Researcher: The site on this PqqD family protein from Deinococcus mixes greasy side chains with charged ones across strands, loops and helices. A binder has to cover the hydrophobic parts without leaving polar groups buried and unpaired.

The target sequence is: MTLKDSWEAHPDVLVTDLGDELVLLDPRRGEMYSVTGAGSAAWRALPGDLAHLTGAVTAAYDVDAARAGEDLRTLLAELEARGLVWNCQTG

The starting minibinder, of 89 residues, is: DKKEKKKKKKQKKLLKKMIKLVKKYQKKEGQEIINFGLLPVFILSFPELIKLFDVIMEFHYAQKNKIDEEKVLKKAKETLEELKKMIKQ

Here is the predicted structure of the unmutated complex.
Amino acid sequence: MTLKDSWEAHPDVLVTDLGDELVLLDPRRGEMYSVTGAGSAAWRALPGDLAHLTGAVTAAYDVDAARAGEDLRTLLAELEARGLVWNCQTG
Amino acid sequence: DKKEKKKKKKQKKLLKKMIKLVKKYQKKEGQEIINFGLLPVFILSFPELIKLFDVIMEFHYAQKNKIDEEKVLKKAKETLEELKKMIKQ
């Protein structure tokens, strides 16, 4: 294990669990987001590395693991750019 | 605790109704998505979003600090009626 890639939700993001839907609230920006389906499965699995989060998606949905992993990697980068998650790398 | 479960269920119902109304509004006005693959994430935006934001903040604050949830539920019901008026307009 050379590099541990761990994604975490930003501590200021508030999560409202509506069952089949998560509403993310970012008080710093005054923004709210709706995460449904496979995305909510990934969010609920935080914190974790990409493999862990992808596994949560494929456990809940019948999708190709490589495709799910690629889409999740893109989503995490987009969420990170908005300050909703961060990549915590530890040795 | 039966009382705590009932309050949380009622809180969840109200929030679901509000989110459904916002999504109905967004279907009319154009939906913003920040991920288009298998894992879509939707930006919730509409006029007066701050009121829904405040209700959600109040629920989290009341739950964390174990203070009067009935006051927050009353505010949530009032906000729901305001959202209905905005969207029906």
């Amino acid at each position: 294990m050379t590099l541990k890639d761990s994604w975490e939700a930003h501590p200021d993001v508030l999560v409202t669990d509506l069952g089949d839907e998560l509403v993310l609230l970012d008080p710093r920006r005054g923004e709210m987001y709706s995460v449904t389906g496979a995305g909510s499965a990934a969010w609920r699995a935080l914190p974790g590395d990409l493999a862990h989060l992808t596994g949560a998606v494929t456990a809940a949905y019948d999708v190709d693991a490589a495709r799910a992993g690629e889409d999740l990697r893109t989503l995490l980068a987009e969420l990170e750019a908005r300050g909703l998650v961060w990549n915590c790398q530890t040795g | 605790d039966k009382k705590e479960k009932k309050k949380k269920k009622k809180q969840k119902k109200l929030l679901k109704k509000m989110i459904k109304l916002v999504k109905k509004y967004q279907k009319k006005e154009g939906q913003e998505i920040i991920n288009f693959g298998l894992l879509p994430v939707f930006i919730l935006s509409f006029p007066e979003l701050i009121k829904l934001f405040d209700v959600i903040m109040e629920f989290h604050y009341a739950q964390k600090n174990k203070i009067d949830e009935e006051k927050v539920l009353k505010k949530a019901k009032e906000t729901l009626e305001e959202l209905k008026k905005m969207i029906k307009q």

How do they meet?

Modeller: All structures and shifts in binding here are computed, with no measurement to confirm them. The binder's first helix lies against target Leu18 and Val23, and its second covers target Leu14, Leu25 and Met32. Between them, a binder loop reaches the target helix bearing Asp71 and Leu75, and a short strand pairs with the backbone of target Met32 and Ser34.

Researcher: Is the binder mutation pair Leu15→Ser/Leu38→Lys harmful or helpful to the complex?

Modeller: Very harmful, by prediction. In the parent, the best design so far, Leu38 rests against target Val63, Arg67, Ala68 and Asp71, while Leu15 only grazes the target. Lysine might be repelled by that arginine, but this design has no reliable pose in which to check.

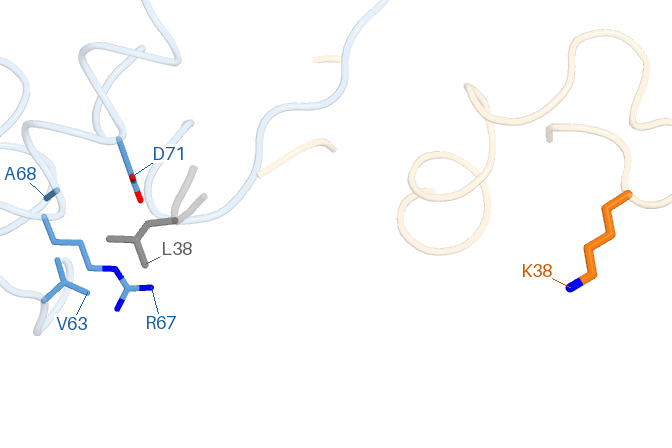
Leu38→Lys overlaid on the parent's pose, with the old side chain gray, the new one orange, and target Val63, Arg67, Ala68 and Asp71 blue. The close-ups each come from a single predicted structure, whose polar contacts are dashed; the text counts only contacts that most of the models share.

Researcher: Does Ile19→Gln/Leu38→Glu make this a better binder?

Modeller: No, a far worse one is predicted, with no dependable placement. Binder Ile19 normally touches target Val23, and binder Leu38 sits by target Asp71. Making both polar, with an acid near an acid, plausibly costs packing and adds repulsion.

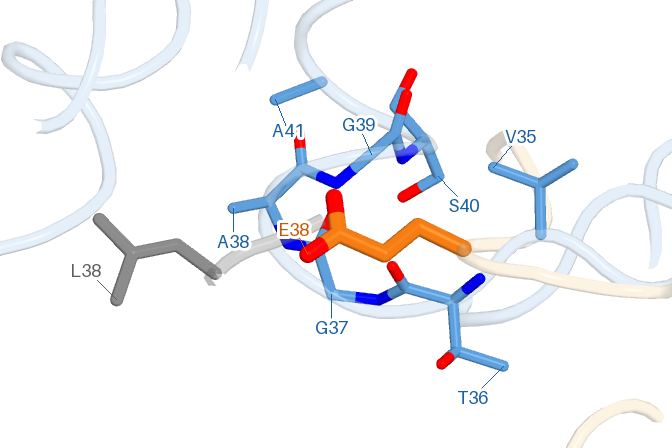
Leu38→Glu overlaid on the parent's pose, with target Val35 through Ala41.

Researcher: Does Ile34→Leu/Pro40→Tyr/Phe53→Leu give better affinity than the parent has?

Modeller: No, much poorer predicted affinity. The parent's Ile34 contacts target Tyr33 and Arg82, its Pro40 skims the surface, and its Phe53 covers a patch around target Leu25 and Met32. Losing proline could loosen the loop, but the new pose is too uncertain to assign blame.

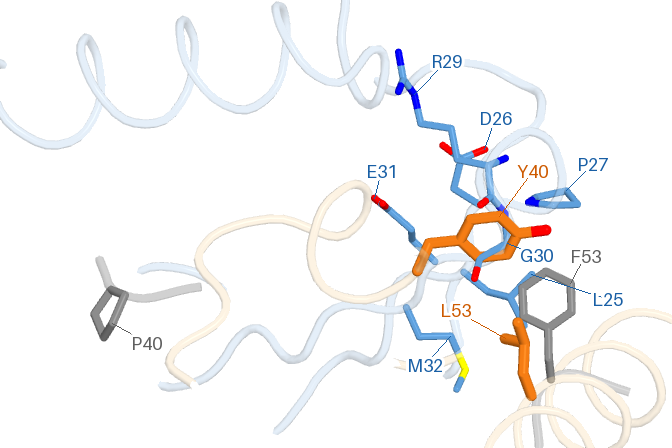
Phe53→Leu/Pro40→Tyr overlaid on the parent's pose, with target Leu25, Pro27 and Met32.

Researcher: Does Lys23→Glu/Leu38→Phe/Leu39→Gln/Phe42→Leu harm or help the complex?

Modeller: It is predicted to harm it badly, leaving no trustworthy pose. Binder Lys23 forms a salt bridge with target Glu21, which glutamate would turn into repulsion. Binder Leu39 nestles among target Ala38, Leu72 and Leu75, a greasy setting for glutamine. Either could matter, as could the other two mutations.

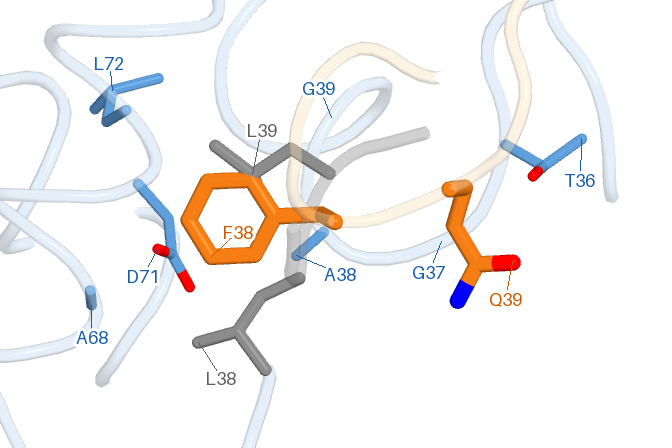
Leu38→Phe/Leu39→Gln with target Ala38, Ala68, Asp71 and Leu72.

Researcher: Is the binder better with Lys12→Leu/Lys23→Arg/Phe42→Met?

Modeller: No, it is modelled as worse. Binder Arg23 keeps the bonds to target Glu21 and Ser34, and binder Met42 keeps the strand pairing. The visible loss is at binder position 12, where lysine lies against target Leu18 and leucine hardly reaches it, though that need not be the cause.

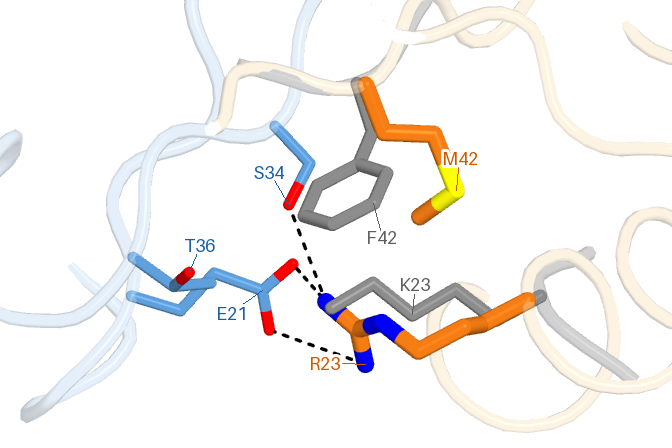
Lys23→Arg/Phe42→Met with target Glu21, Ser34 and Thr36.

Researcher: Does Phe42→Leu/Phe53→Lys improve on the parent's affinity?

Modeller: Yes, predicted affinity is better, and this becomes the parent. Binder Leu42 retains the backbone bond to target Ser34. Binder Lys53 touches target Leu25 and Gly30, giving up the ring's contacts with Asp26, Pro27 and Met32. Binder Leu15 settles onto target Leu18, while binder Met57 leaves target Leu14. Lysine may suit a partly exposed position, but the contacts do not clearly explain the gain.

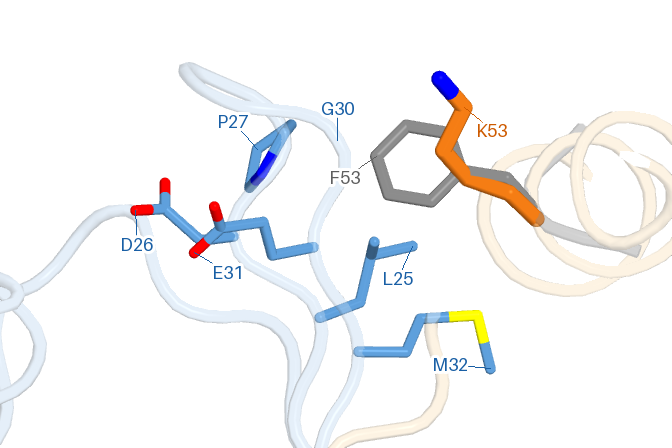
Phe53→Lys with target Leu25, Pro27, Gly30 and Met32.

Researcher: Is Leu39→His/Val41→Ile harmful or helpful?

Modeller: Neither; the prediction is roughly neutral, so the parent stays. Binder His39 leaves target Asp71, Leu72 and Leu75 for Gly37 and Tyr61, and hydrogen-bonds to the target's Ala38 backbone. Binder Phe36 moves onto target Ala38, Gly39 and Asp71, perhaps compensating, while binder Asn35 and Leu38 shed contacts. Binder Ile41 touches the same residues as valine.

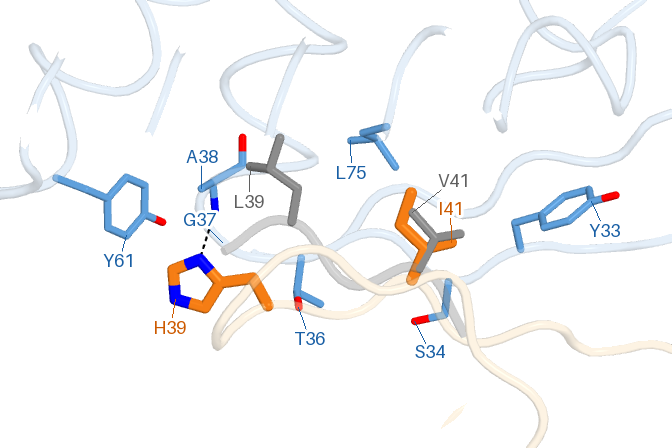
Leu39→His/Val41→Ile, with the parent overlaid on the new pose, beside target Tyr33, Ala38, Tyr61 and Leu75.

Researcher: Does Leu39→Val/Leu42→Thr/Ile56→Gln make a better binder?

Modeller: No, a far worse one in the prediction, without a settled pose. Valine may fall short of target Leu72 and Leu75, and glutamine puts an amide where binder Ile56 covers target Leu25 and Met32. Threonine also alters the pairing strand, so the causes stay entangled.

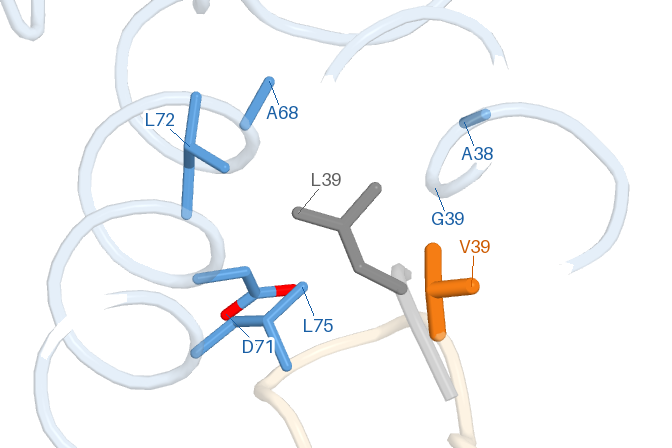
Leu39→Val overlaid on the parent's pose, with target Ala38, Leu72 and Leu75.

Researcher: Does Leu38→Trp/Met57→Trp give better affinity than the parent has?

Modeller: No, poorer computed affinity. Binder Trp38 keeps its backbone bond to target Asp71 but packs only against Val63, losing leucine's fit along target Arg67 and Ala68. Binder Trp57 trades target Leu25 for Leu14 and Pro27. The larger rings seem to relocate packing without improving it.

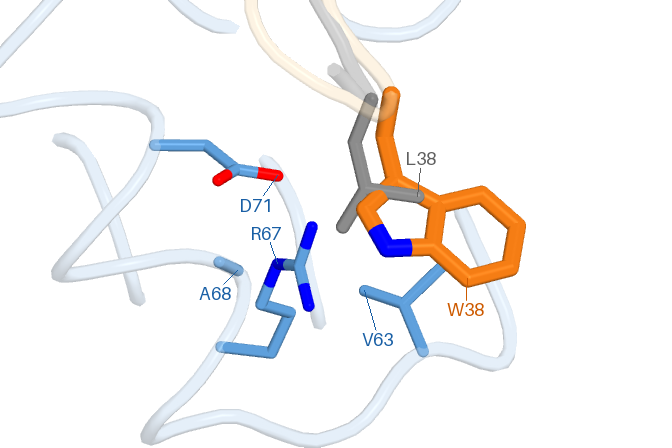
Leu38→Trp with target Val63, Arg67, Ala68 and Asp71.

Researcher: Is Leu38→Lys/Leu39→Met harmful or helpful to the complex?

Modeller: Harmful, as modelled. Binder Lys38 brings its positive charge close to target Arg67 and loses leucine's packing, a likely penalty. Binder Met39 preserves most of the old contacts, but binder Asn35 and Val41 both come away from target Leu75.

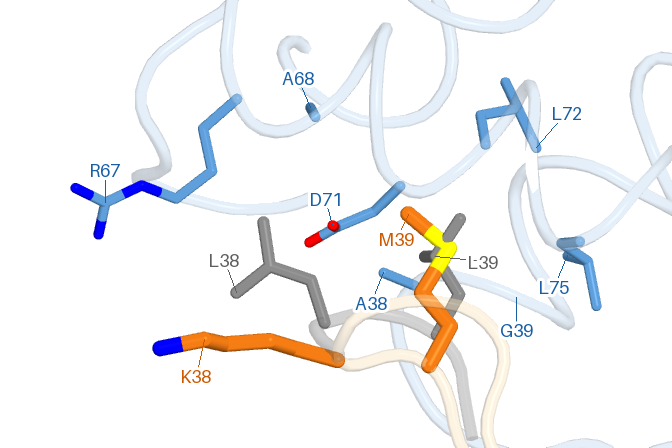
Leu38→Lys/Leu39→Met with target Arg67, Asp71, Leu72 and Leu75.

Researcher: Does Leu15→Asp/Gly37→Leu/Pro40→Leu/Lys53→Tyr improve the binder?

Modeller: No, it is predicted to be far worse, and its placement is unresolved. Aspartate puts charge where binder Leu15 meets target Leu18, and tyrosine returns a ring to the position by target Leu25. Binder Gly37 and Pro40 scarcely contact the target, but may set the loop's shape.

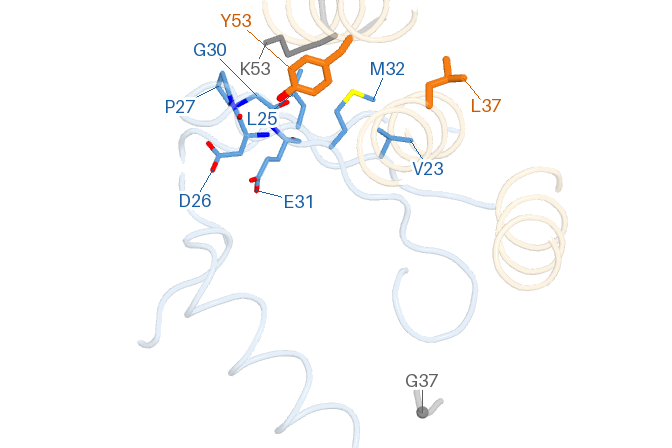
Lys53→Tyr/Gly37→Leu overlaid on the parent's pose, with target Leu25, Gly30 and Met32.

Researcher: Is affinity better than the parent's with Lys16→Glu/Ile19→Pro/Leu39→Ala/Leu42→Phe?

Modeller: No, expected affinity is much poorer, with no credible pose. The parent's Lys16 hydrogen-bonds to the backbone of target Leu18, and its Ile19 covers target Val23. Proline probably disrupts the helix carrying both, while alanine removes most of the side chain that reaches target Leu72 and Leu75.

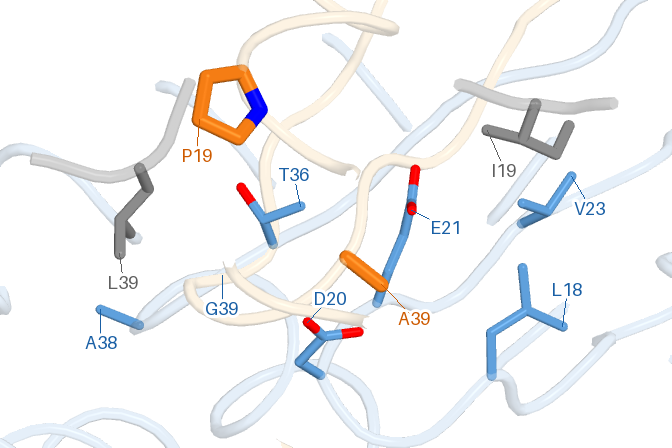
Leu39→Ala/Ile19→Pro overlaid on the parent's pose, with target Leu18, Val23 and Ala38.

Researcher: Does Leu15→Phe/Leu44→Val harm or help the complex?

Modeller: The predicted harm is large. Binder Val44 still pairs with and touches target Met32, but loses leucine's reach to Tyr33 and Ser34. Binder Phe15 only brushes target Leu18, and the loop shifts, taking binder Ile34 off target Arg82 as binder Phe36 gains contacts. Intact backbone pairing is apparently not enough.

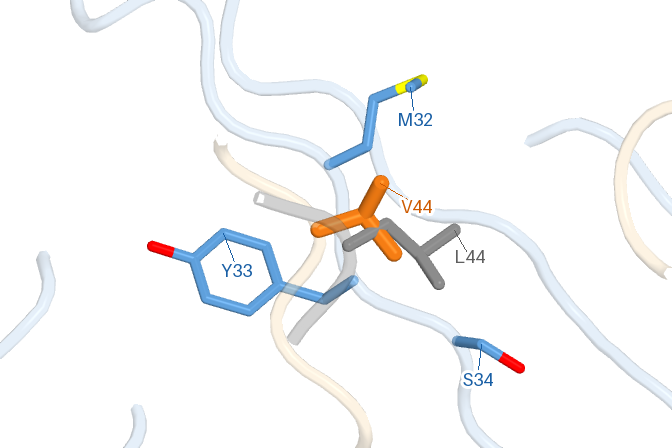
Leu44→Val with target Met32, Tyr33 and Ser34.

Researcher: Does Gly37→Asp/Val41→Leu/Leu42→Ile/His60→Val make a better binder?

Modeller: No, a far worse one by prediction. Valine cannot replace binder His60's hydrogen bond to target Thr16, aspartate could approach target Asp71, and leucine may crowd binder Val41's place against target Tyr33 and Val35. Without a reliable pose, these remain guesses.

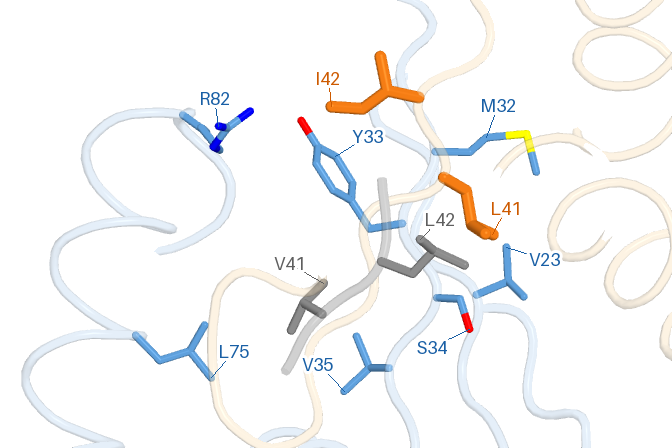
Val41→Leu/Leu42→Ile overlaid on the parent's pose, with target Tyr33, Ser34, Val35 and Leu75.

Researcher: Does Asp1→Ser/Leu39→His/Leu52→Met give better affinity than the parent has?

Modeller: Yes, better predicted affinity, and all three carry forward. Binder His39 again bonds to the backbone of target Ala38 and meets Gly37 and Tyr61. Binder Phe36 takes up target Asp71, Thr74 and Leu75, while binder Leu38 withdraws from target Arg67 and Ala68. Binder Met52 touches target Met32 as leucine does, and Ser1 makes no lasting contact. The earlier design with histidine is neutral, so it cannot take sole credit.

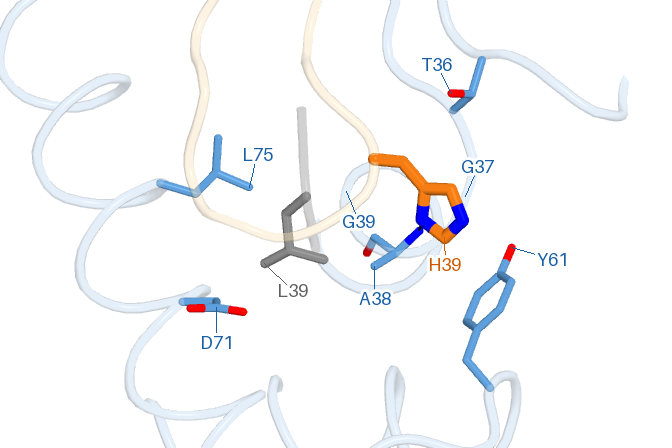
Leu39→His with target Gly37, Ala38, Tyr61 and Leu75.

Researcher: Is Leu15→Tyr/Phe36→Tyr harmful or helpful?

Modeller: Very harmful in the prediction. Binder Tyr36 hydrogen-bonds to target Glu78 but abandons Asp71, Thr74 and Leu75, and binder His39 loses target Tyr61. The hydroxyl may draw the ring away from useful packing. Binder Tyr15 keeps target Leu18 and adds Thr16, yet could share the blame.

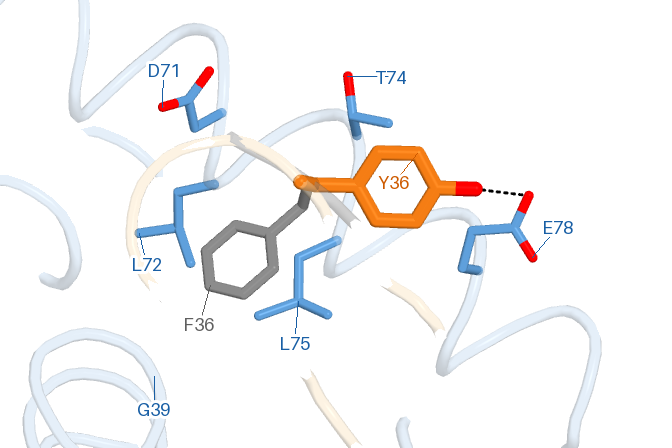
Phe36→Tyr with target Asp71, Thr74, Leu75 and Glu78.

Researcher: Is the binder better with Phe36→Tyr/Val41→Ile/Leu42→Ala/Met52→Tyr?

Modeller: No, it is computed to be far worse, with no clear docking arrangement. Alanine trims a side chain resting on target Ser34, and binder Tyr52 adds bulk by target Met32. Binder Tyr36 appears in another large loss, which is suggestive, though it is not isolated.

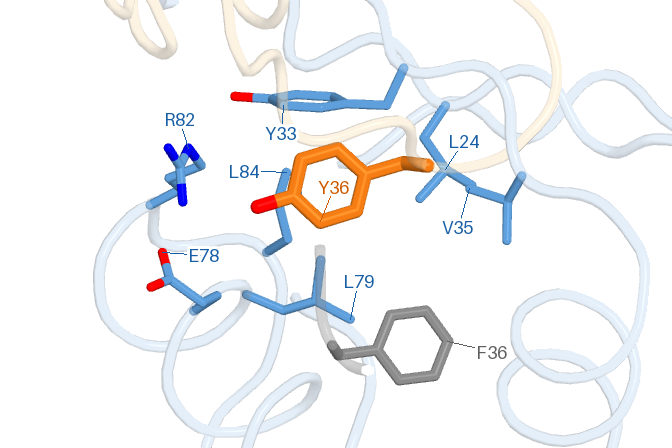
Phe36→Tyr overlaid on the parent's pose, with target Tyr33, Glu78, Leu79 and Arg82.

Researcher: Does Leu38→Asn/Leu42→Phe/Phe46→Ser/Leu49→Ile improve on the parent's affinity?

Modeller: Yes, modelled affinity is better, and the mutations are kept. Binder Asn38 releases target Ala38 and Asp71, while binder Phe36 leaves target Thr74 and gains Ala38 and Gly39. Leucine may be dispensable now that the loop has rearranged. Binder Phe42 keeps the strand pairing, Ser46 replaces a ring with no steady target contact, and Ile49 only skims target Met32. The combination gains even though binder Glu32 nears the like-charged target Glu31.

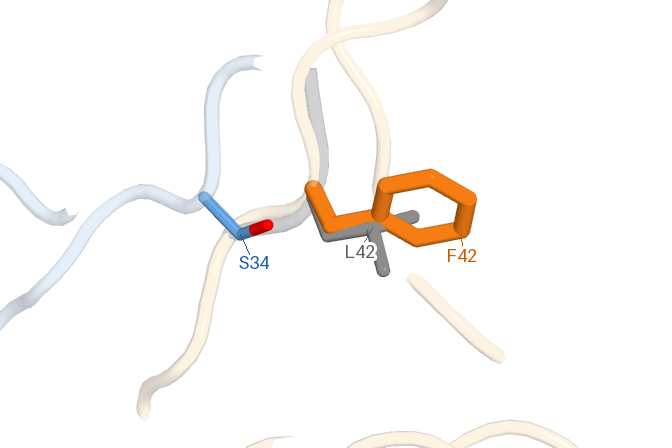
Leu42→Phe with target Ser34.

Researcher: Which design is best overall?

Modeller: This last one, predicted to bind far better than the start. It carries Asp1→Ser/Leu38→Asn/Leu39→His/Phe46→Ser/Leu49→Ile/Leu52→Met/Phe53→Lys, with position 42 back to phenylalanine.

Its sequence is: SKKEKKKKKKQKKLLKKMIKLVKKYQKKEGQEIINFGNHPVFILSSPEIIKMKDVIMEFHYAQKNKIDEEKVLKKAKETLEELKKMIKQ

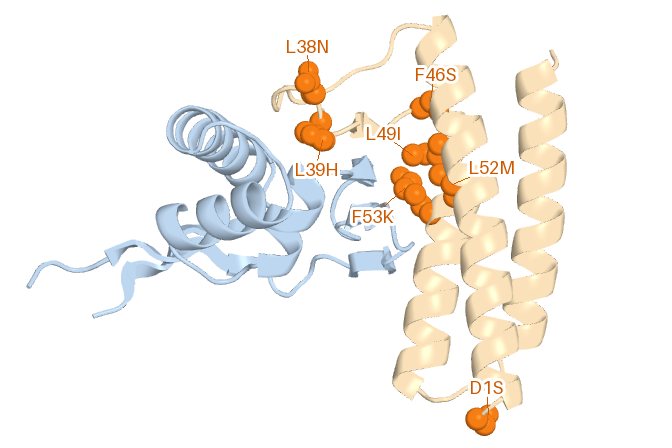
The final complex, with the target pale blue, the binder pale orange, and side chains that differ from the start as orange spheres.

Researcher: What does this target want from a binder?

Modeller: The predictions favor a short strand paired with target Met32 and Ser34, with phenylalanine or leucine at binder position 42 and leucine at 44. In the binder's loop, they favor Phe36 against target Ala38, Leu72 and Leu75, His39 bonded to the target's Ala38 backbone, and hydrophobic Ile34 and Val41 alongside.

On the binder's first helix, aliphatic Leu15 and Ile19 cover target Leu18 and Val23, Lys16 bonds to the target backbone, and positive Lys23 meets target Glu21. On the second, Met52, Lys53, Ile56 and Met57 cover the patch around target Leu25 and Met32, and His60 bonds to target Thr16.

The predictions disfavor designs with tyrosine at binder position 36, small side chains at 39, valine at 44, polar or aromatic replacements at 15, or substitutions of Gly37 and Pro40. Charge or extra bulk at 38 also fares poorly in the original loop arrangement. Every mutation comes with others, so these preferences are inferred from combinations.